User: The target is the calponin-homology domain of Schizosaccharomyces pombe fimbrin.

Target sequence: EREARVFTLWLNSLDVTPSIHDFFNNLRDGLILLQAYDKITPNTVNWKKVNKAPASGDEMMRFKAVENCNYAVDLGKNQGFSLVGIQGADITDGSRTLTLALVWQMMRMNI

Starting minibinder: SKKRELRKFLVVLKGIAEFFKQIADPEDAAALQKLIDKIDELYAESDTDDPDKIAELNREAMDVYNALQAVDERVFRKRAAAQ

The two are predicted to dock like this:
């Protein structure tokens, strides 16, 4: 939590929806990460490729969340982030170290 | 596995440290190089199946992460001050 505080504040400053209150859990379906890419550099994300939040308000199915996170990881790799060996499942499954490493690079490498 | 996650983390941390080194002043670049050398040591040691050793190395990797965060803050503070 302490390790993620600056990243939470930064992501929320981009006006992502919904706002983050539980960093590792809120990032698991990839939607906030994809929004952040688009906020930093407009038109980075092809939203037709993105699995949308269920209209019911239920949690996104894991395989759909993994697809979104794979896309987020691929976008980072295409921008030169150090993400070798990282898979979308790492983010969806709430890996603390790998999630921190991804968001850190989003914050610093596009500045 | 915890071993695989640790080894991925170390590779990623090294990449981050190398990036910061390219934009840092000489003092911070030297500090970053020491962290890179430490990451290489941890990575070499992580080639083990001993779970107690992997747990120890995870703690050391988090210490490196925190040290790298402190350098990141310093680098960006100096760049802001140079305006």
């Amino acid at each position: 939590e302490r390790e993620a505080r600056v990243f939470t504040l930064w992501l929320n400053s981009l006006d992502v929806t919904p706002s983050i209150h539980d960093f590792f859990n809120n990032l698991r379906d990839g939607l906030i990460l994809l929004q952040a890419y688009d906020k930093i550099t407009p038109n980075t994300v092809n939203w037709k490729k993105v699995n949308k939040a269920p209209a019911s308000g239920d949690e996104m199915m894991r395989f759909k969340a993994v697809e979104n996170c794979n896309y987020a990881v691929d976008l980072g790799k295409n921008q030169g982030f150090s993400l070798v060996g990282i898979q979308g499942a790492d983010i969806t499954d709430g890996s603390r170290t790998l999630t921190l490493a991804l968001v850190w690079q989003m914050m610093r490498m596009n500045i | 596995s915890k071993k695989r996650e640790l080894r991925k983390f170390l590779v990623v941390l090294k990449g981050i440290a190398e990036f910061f080194k390219q934009i840092a002043d000489p003092e911070d670049a030297a500090a970053l190089q020491k962290l890179i050398d430490k990451i290489d040591e941890l990575y070499a040691e992580s080639d083990t199946d001993d779970p107690d050793k992997i747990a120890e190395l995870n703690r050391e990797a988090m210490d490196v992460y925190n040290a790298l965060q402190a350098v990141d803050e310093r680098v960006f503070r100096k760049r802001a001050a140079a305006q």

Advisor: All structures and changes in binding described here are computed, not measured.

User: Binder D72, on helix 3, lies against target W104 and forms a salt bridge with target R108. Is D72E better, worse or the same for binding?

Advisor: Worse, by prediction, so the starting design remains the current lead. The candidate cannot be placed reliably on the target. Glutamate keeps the charge but adds a carbon, which suggests that reach matters here.

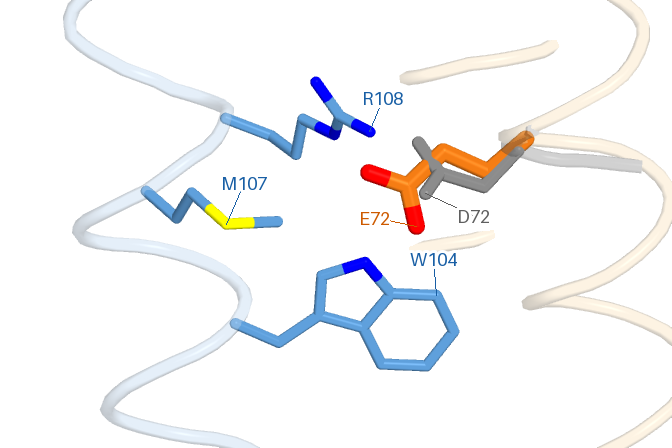
D72E laid onto the earlier pose near target W104, M107 and R108, with the old side chain gray, the new one orange and target residues blue. Each close-up shows one of several predicted models, with close polar atoms joined by dashes; the text goes by what most predictions agree on, which may be fewer bonds.

User: Binder F20, on helix 1, contacts target W104 and R108. Binder Y65, on helix 3, meets target L100 and W104 and hydrogen-bonds to the target's E3 backbone. Does F20I/Y65F make the binder less sticky?

Advisor: No, it is predicted to be far stickier and becomes the current lead. I20 only grazes target R108, while F65 trades target E3 for F7 and keeps L100 and W104. Binder F9 gains target A101, and binder V12 gains target L83 and a hydrogen bond to S82, though binder F19 loses target M109. Helix 1 may sit better, but neither mutation can be credited alone.

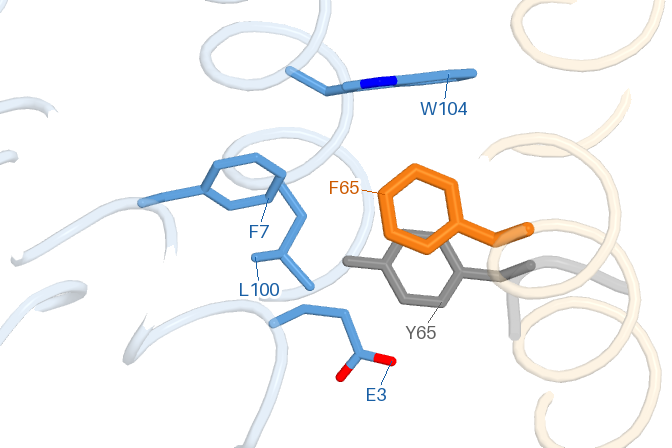
Y65F with target E3, F7, L100 and W104.

User: Were the binder to carry F65V, replacing the ring against target F7, L100 and W104, how would it fare?

Advisor: Likely far worse than the current lead. No dependable binding arrangement emerges. Valine is probably too short to span this hydrophobic patch.

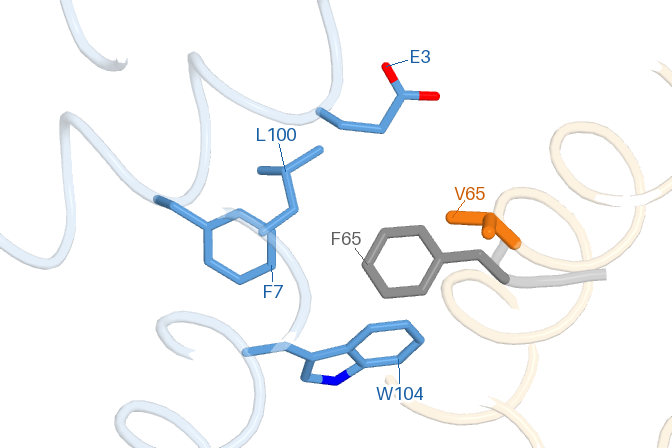
F65V with target E3, F7, L100 and W104.

User: Binder I16, on helix 1, rests against target W104 and Q105. Is I16H better, worse or the same?

Advisor: Predicted binding is worse. Histidine keeps target W104 but loses Q105. Its flat, polar ring presumably fills the space less well than a branched hydrocarbon.

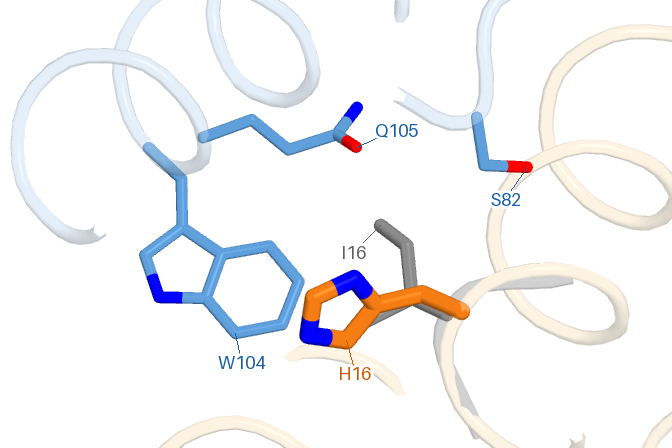
I16H with target S82, W104 and Q105.

User: Binder F9, on helix 1, touches target T97 and A101. Does F9I loosen the binder's hold?

Advisor: Yes, the expected hold is much weaker, and the binder's placement becomes uncertain. Isoleucine is also hydrophobic, so the ring's shape may be what counts.

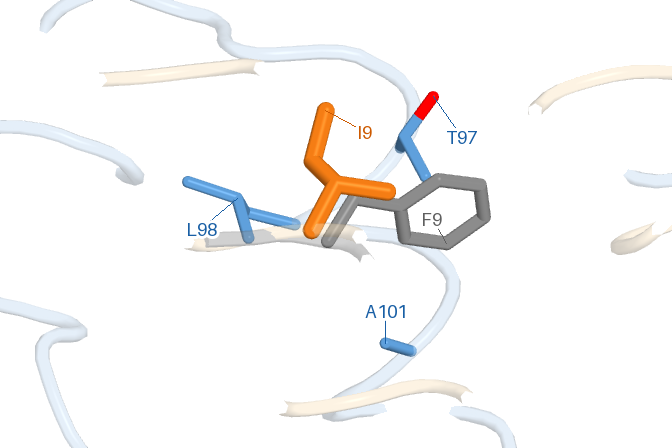
F9I with target T97, L98 and A101.

User: How would the binder fare with F9V at that same contact with target T97 and A101?

Advisor: Likely far worse, again without a trustworthy pose. Like isoleucine, valine lacks the ring's broad face and branches close to the backbone, which may suit the helix poorly.

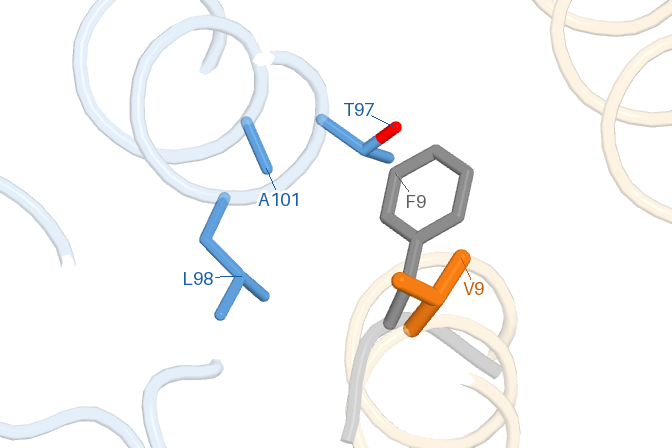
F9V with target T97, L98 and A101.

User: Binder F19, on helix 1, only brushes target R108. Is F19N better, worse or the same?

Advisor: Better in the prediction, and it joins the current lead. N19 sits at the edge of the target loop carrying G80 and S82, while binder F65 loses target L100. A small polar group may suit this rim better than a large, mostly unused hydrophobic ring.

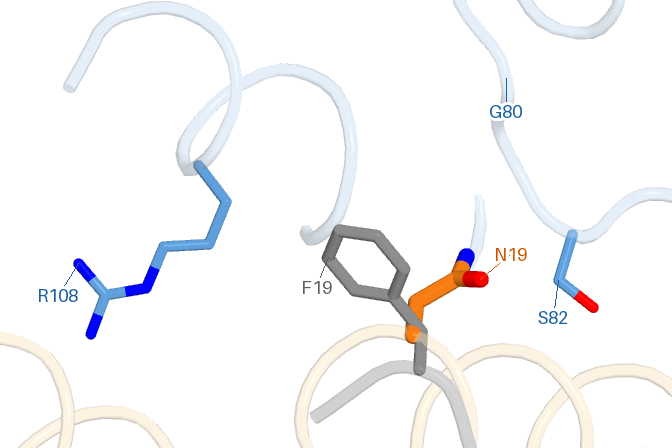
F19N with target G80, S82 and R108.

User: On helix 1, binder F9 now rests on target T97, and binder V11 skims target S82 and V84. Is the binder less sticky with F9S/V11L?

Advisor: Yes, it is predicted to be less sticky. S9 still meets target T97, and L11 hardly reaches target S82. Binder E5 loses its hydrogen bond to target T97 and its contact with L98, while binder F65 exchanges target E3 for L100. Losing the ring is a plausible cause, but the two mutations are not separated.

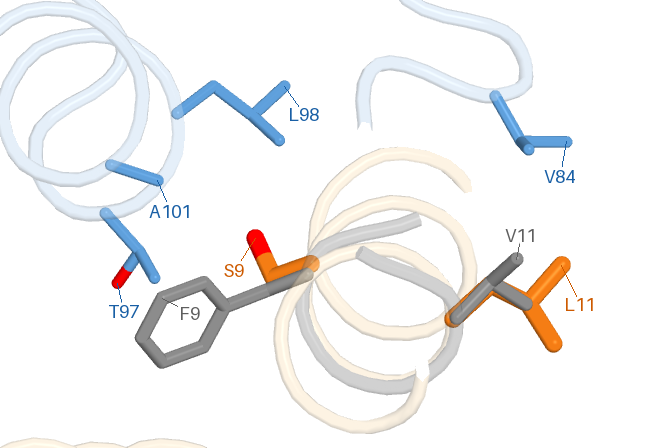
F9S/V11L with target V84, T97, L98 and A101.

User: On helix 3, binder F65 contacts target E3, F7 and W104, and binder L68 also leans on that tryptophan. How would F65Y/L68F fare?

Advisor: Likely far worse than the current lead. Y65 hydrogen-bonds to the target's E3 backbone and touches L100 and W104, but not F7. F68 still meets target W104. Two enlarged side chains might crowd the tryptophan, though the contacts do not explain so large a drop.

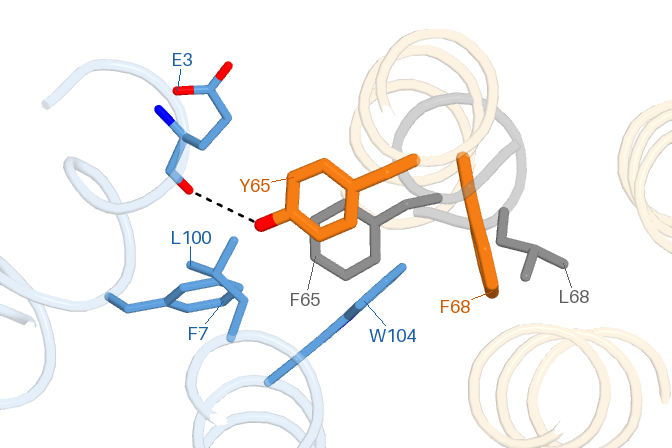
F65Y/L68F with target E3, F7, L100 and W104.

User: Binder N66, on helix 3, makes only glancing contact with target E3. Is N66R better, worse or the same?

Advisor: Computed binding is better, so N66R is carried forward. Arginine lies along target E3 and forms a salt bridge with it, apparently outweighing the like charge of nearby target R2. Binder F65 regains target L100, and binder M62 eases off target E3.

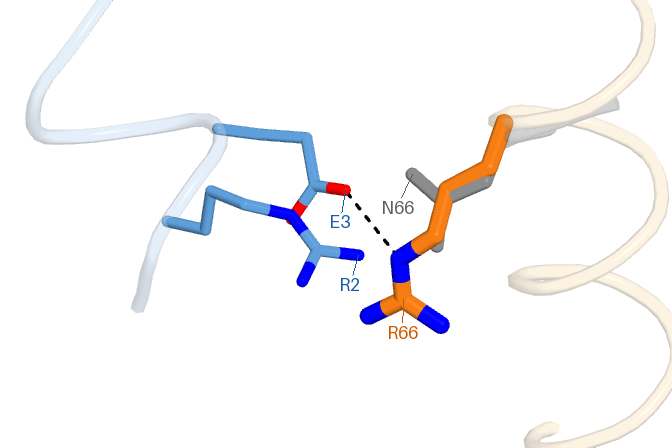
N66R with target R2 and E3.

User: Binder F65 now touches target E3, F7, L100 and W104. Does F65Y alone make the binder less sticky?

Advisor: No, it is modelled as about equally sticky, and the current lead keeps F65. Tyrosine loses target F7 but retains the others. Contacts elsewhere shift both ways: binder D72 gains a hydrogen bond to target W104, for instance, while binder F9 loses target A101. Either ring seems acceptable, hinting that F20I and L68F mattered in the earlier pairs, although those backgrounds differ.

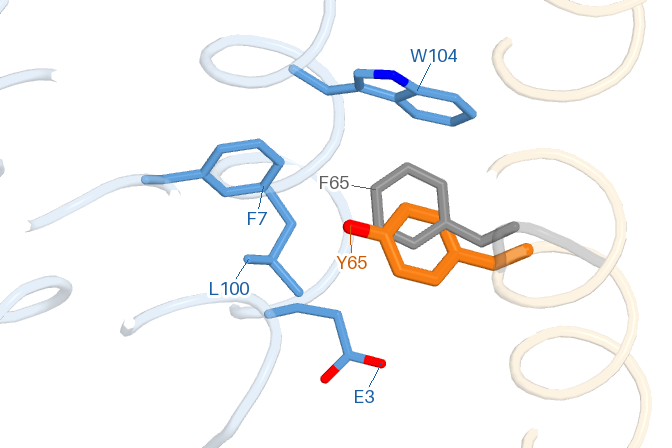
F65Y with target E3, F7, L100 and W104.

User: Were the binder to carry F65W against those same target residues, how would it compare?

Advisor: Likely worse. Tryptophan still reaches target E3, F7, L100 and W104, so the contacts offer no explanation. Its double ring may be too bulky to settle comfortably.

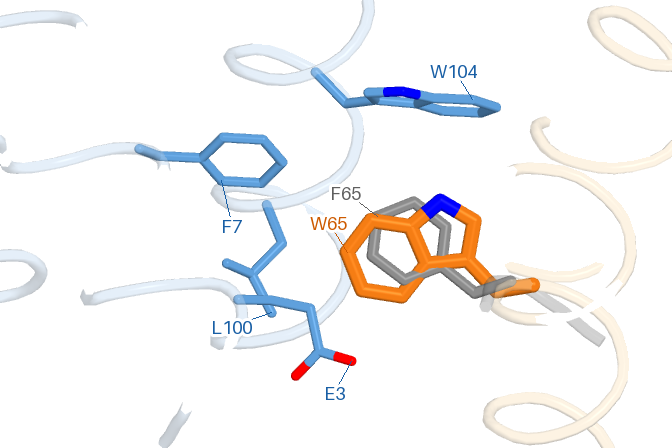
F65W with target E3, F7, L100 and W104.

User: With N19 and R66 in place, binder F9 touches target T97 and A101. Is F9I better, worse or the same in this setting?

Advisor: Far worse, as modelled. I9 meets target T97 and L98 but misses A101. Among other shifts, binder E5 packs less against target S95, and binder F65 loses target F7. The phenyl ring may help seat the wider interface.

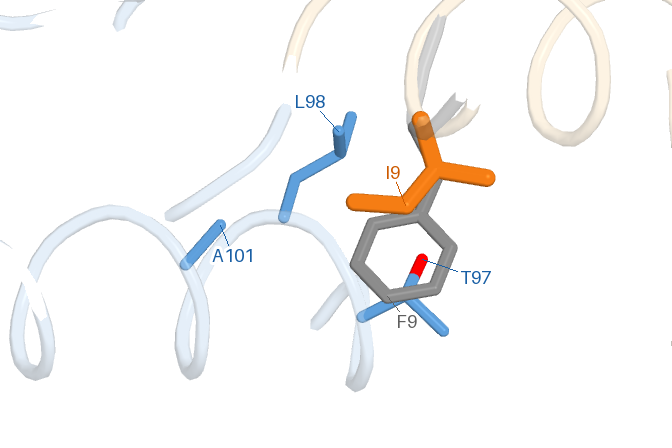
F9I with target T97, L98 and A101.

User: Binder K8, on helix 1, hydrogen-bonds to the target's G85 backbone, touches L98 and pairs with the charge of D90. Binder M62, on helix 3, grazes target E3, T97 and L100. Does K8R/M62V weaken the grip?

Advisor: Yes, the predicted grip is weaker. R8 preserves lysine's interactions, whereas V62 has no lasting contact. Binder V12 loses target L83, and binder F65 loses target F7. Shortening M62 could be responsible, but a cost from arginine cannot be excluded.

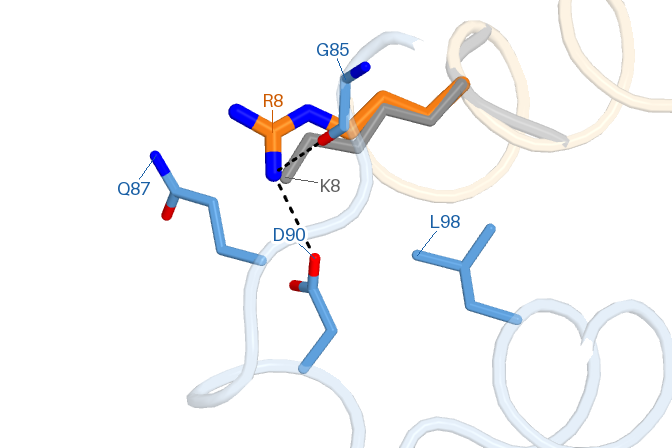
K8R with target G85, Q87, D90 and L98.

User: How would the binder fare with F9Q replacing the ring beside target T97 and A101?

Advisor: Likely far worse. Q9 touches target T97 and L98 but not A101. Binder E5 loses its hydrogen bond to target T97 and approaches the like-charged target D90. A flexible amide seems a poor substitute for a rigid, nonpolar ring.

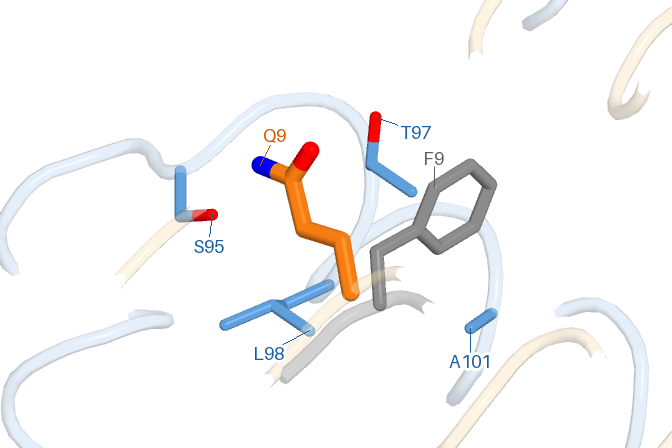
F9Q with target S95, T97, L98 and A101.

User: Binder D72 contacts target W104 and forms the salt bridge with R108, while binder F76, further along helix 3, rests on target I111. Is D72N/F76Q better, worse or the same?

Advisor: Far worse by prediction. The binder adopts a different pose, with N72 against target L9 and Q76 hydrogen-bonding to target S19 and the target's N12 backbone. Removing a charge and a hydrophobic contact together probably unmoors this end of the helix, though each mutation's share is unknown.

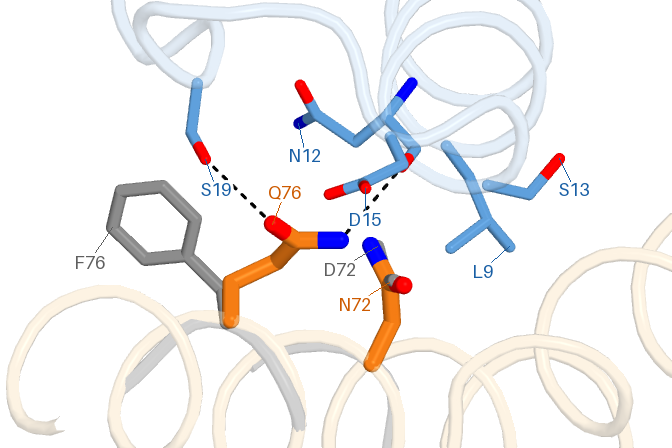
D72N/F76Q with the old binder laid onto the new pose, near target L9, N12, S13, D15 and S19.

User: Binder M62 lightly touches target E3, T97 and L100. Is the binder less sticky with M62R?

Advisor: Yes, it is expected to be less sticky. R62 forms a salt bridge with target E3, but binder E5 loses packing against target S95, and binder F65 loses target F7. Binder R66 already pairs with that glutamate in the current lead, so another arginine may add little while disturbing its neighbors.

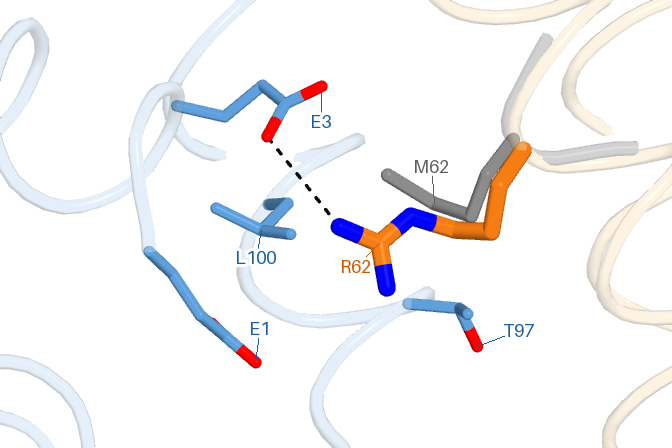
M62R with target E1, E3, T97 and L100.

User: Binder V11 has only faint contact with target S82 and V84. Were the binder to carry V11N, how would it fare?

Advisor: Likely better, and this candidate becomes the current lead. N11 merely brushes target S82, but binder K8 gains target I86, and binder N19 hydrogen-bonds to the target's G80 backbone. Binder V12 and F65 give up target L83 and F7, respectively. The benefit looks indirect, perhaps from helix 1 settling differently along the loop.

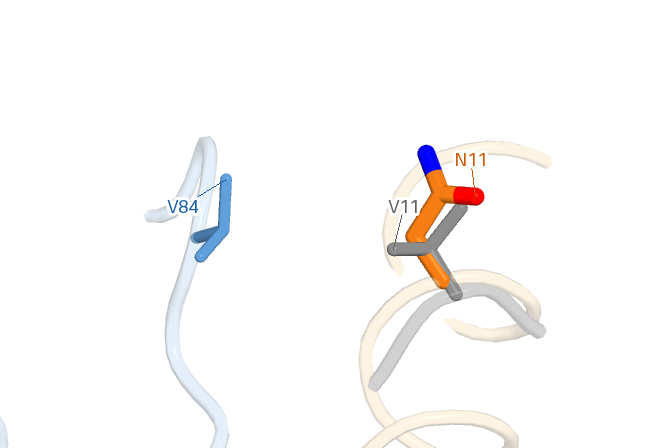
V11N with target V84.

User: Binder V12, on helix 1, nestles against target S82 and I86, with a backbone hydrogen bond to that serine. Is V12L better, worse or the same?

Advisor: Predicted binding is worse. Leucine keeps those interactions and adds target A101, but binder N19 loses its hydrogen bond to target G80. The longer side chain may nudge the helix away from the loop.

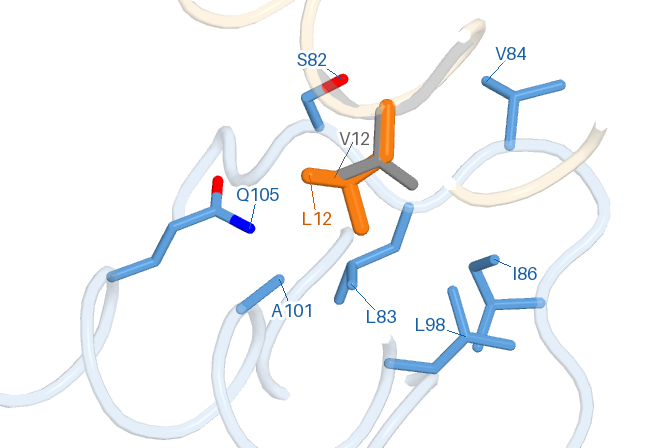
V12L with target S82, I86, A101 and neighboring residues.

User: Which design comes out best overall?

Advisor: The one carrying V11N/F19N/F20I/Y65F/N66R. It is predicted to bind far better than the starting design, and its interface is modelled with confidence.

Its sequence: SKKRELRKFLNVLKGIAENIKQIADPEDAAALQKLIDKIDELYAESDTDDPDKIAELNREAMDVFRALQAVDERVFRKRAAAQ

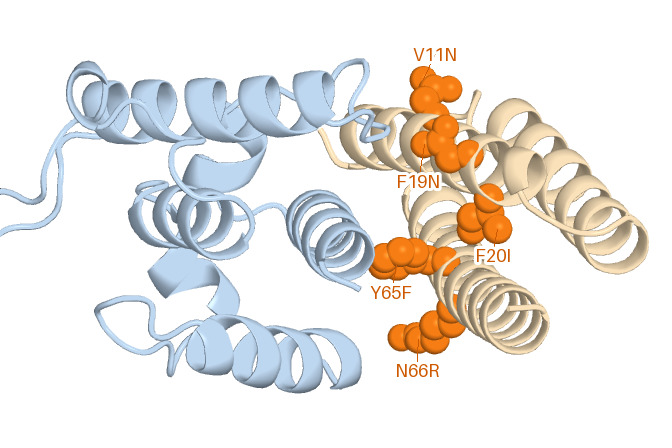
The whole final complex, with the target pale blue, the binder pale orange and side chains that differ from the start as orange spheres.

User: What does this target want from a binder?

Advisor: The predictions favor a closely fitted hydrophobic center with polar and charged edges. In that center, they favor binder F9 against target T97, L98 and A101, compact V12 against target S82 and I86, and aliphatic I16 against target W104 and Q105. Binder position 65 does best with a single aromatic ring, phenylalanine or tyrosine, beside target L100 and W104.

Around it, the best design pairs binder K8, R66 and D72 with target D90, E3 and R108, respectively. Binder E5 hydrogen-bonds to target S95 and T97, binder Q69 flanks target W104, and binder F76 covers target I111, though none of these is varied alone. Asparagine is favored at binder positions 11 and 19, beside the target loop, while I20 is supported only as part of a pair.

The predictions argue against removing the binder's rings at 9 or 65, enlarging 12 to leucine or 65 to tryptophan, putting histidine at 16 or arginine at 62, and lengthening the acid at 72. An added contact is favored only when the rest of the interface can accommodate it.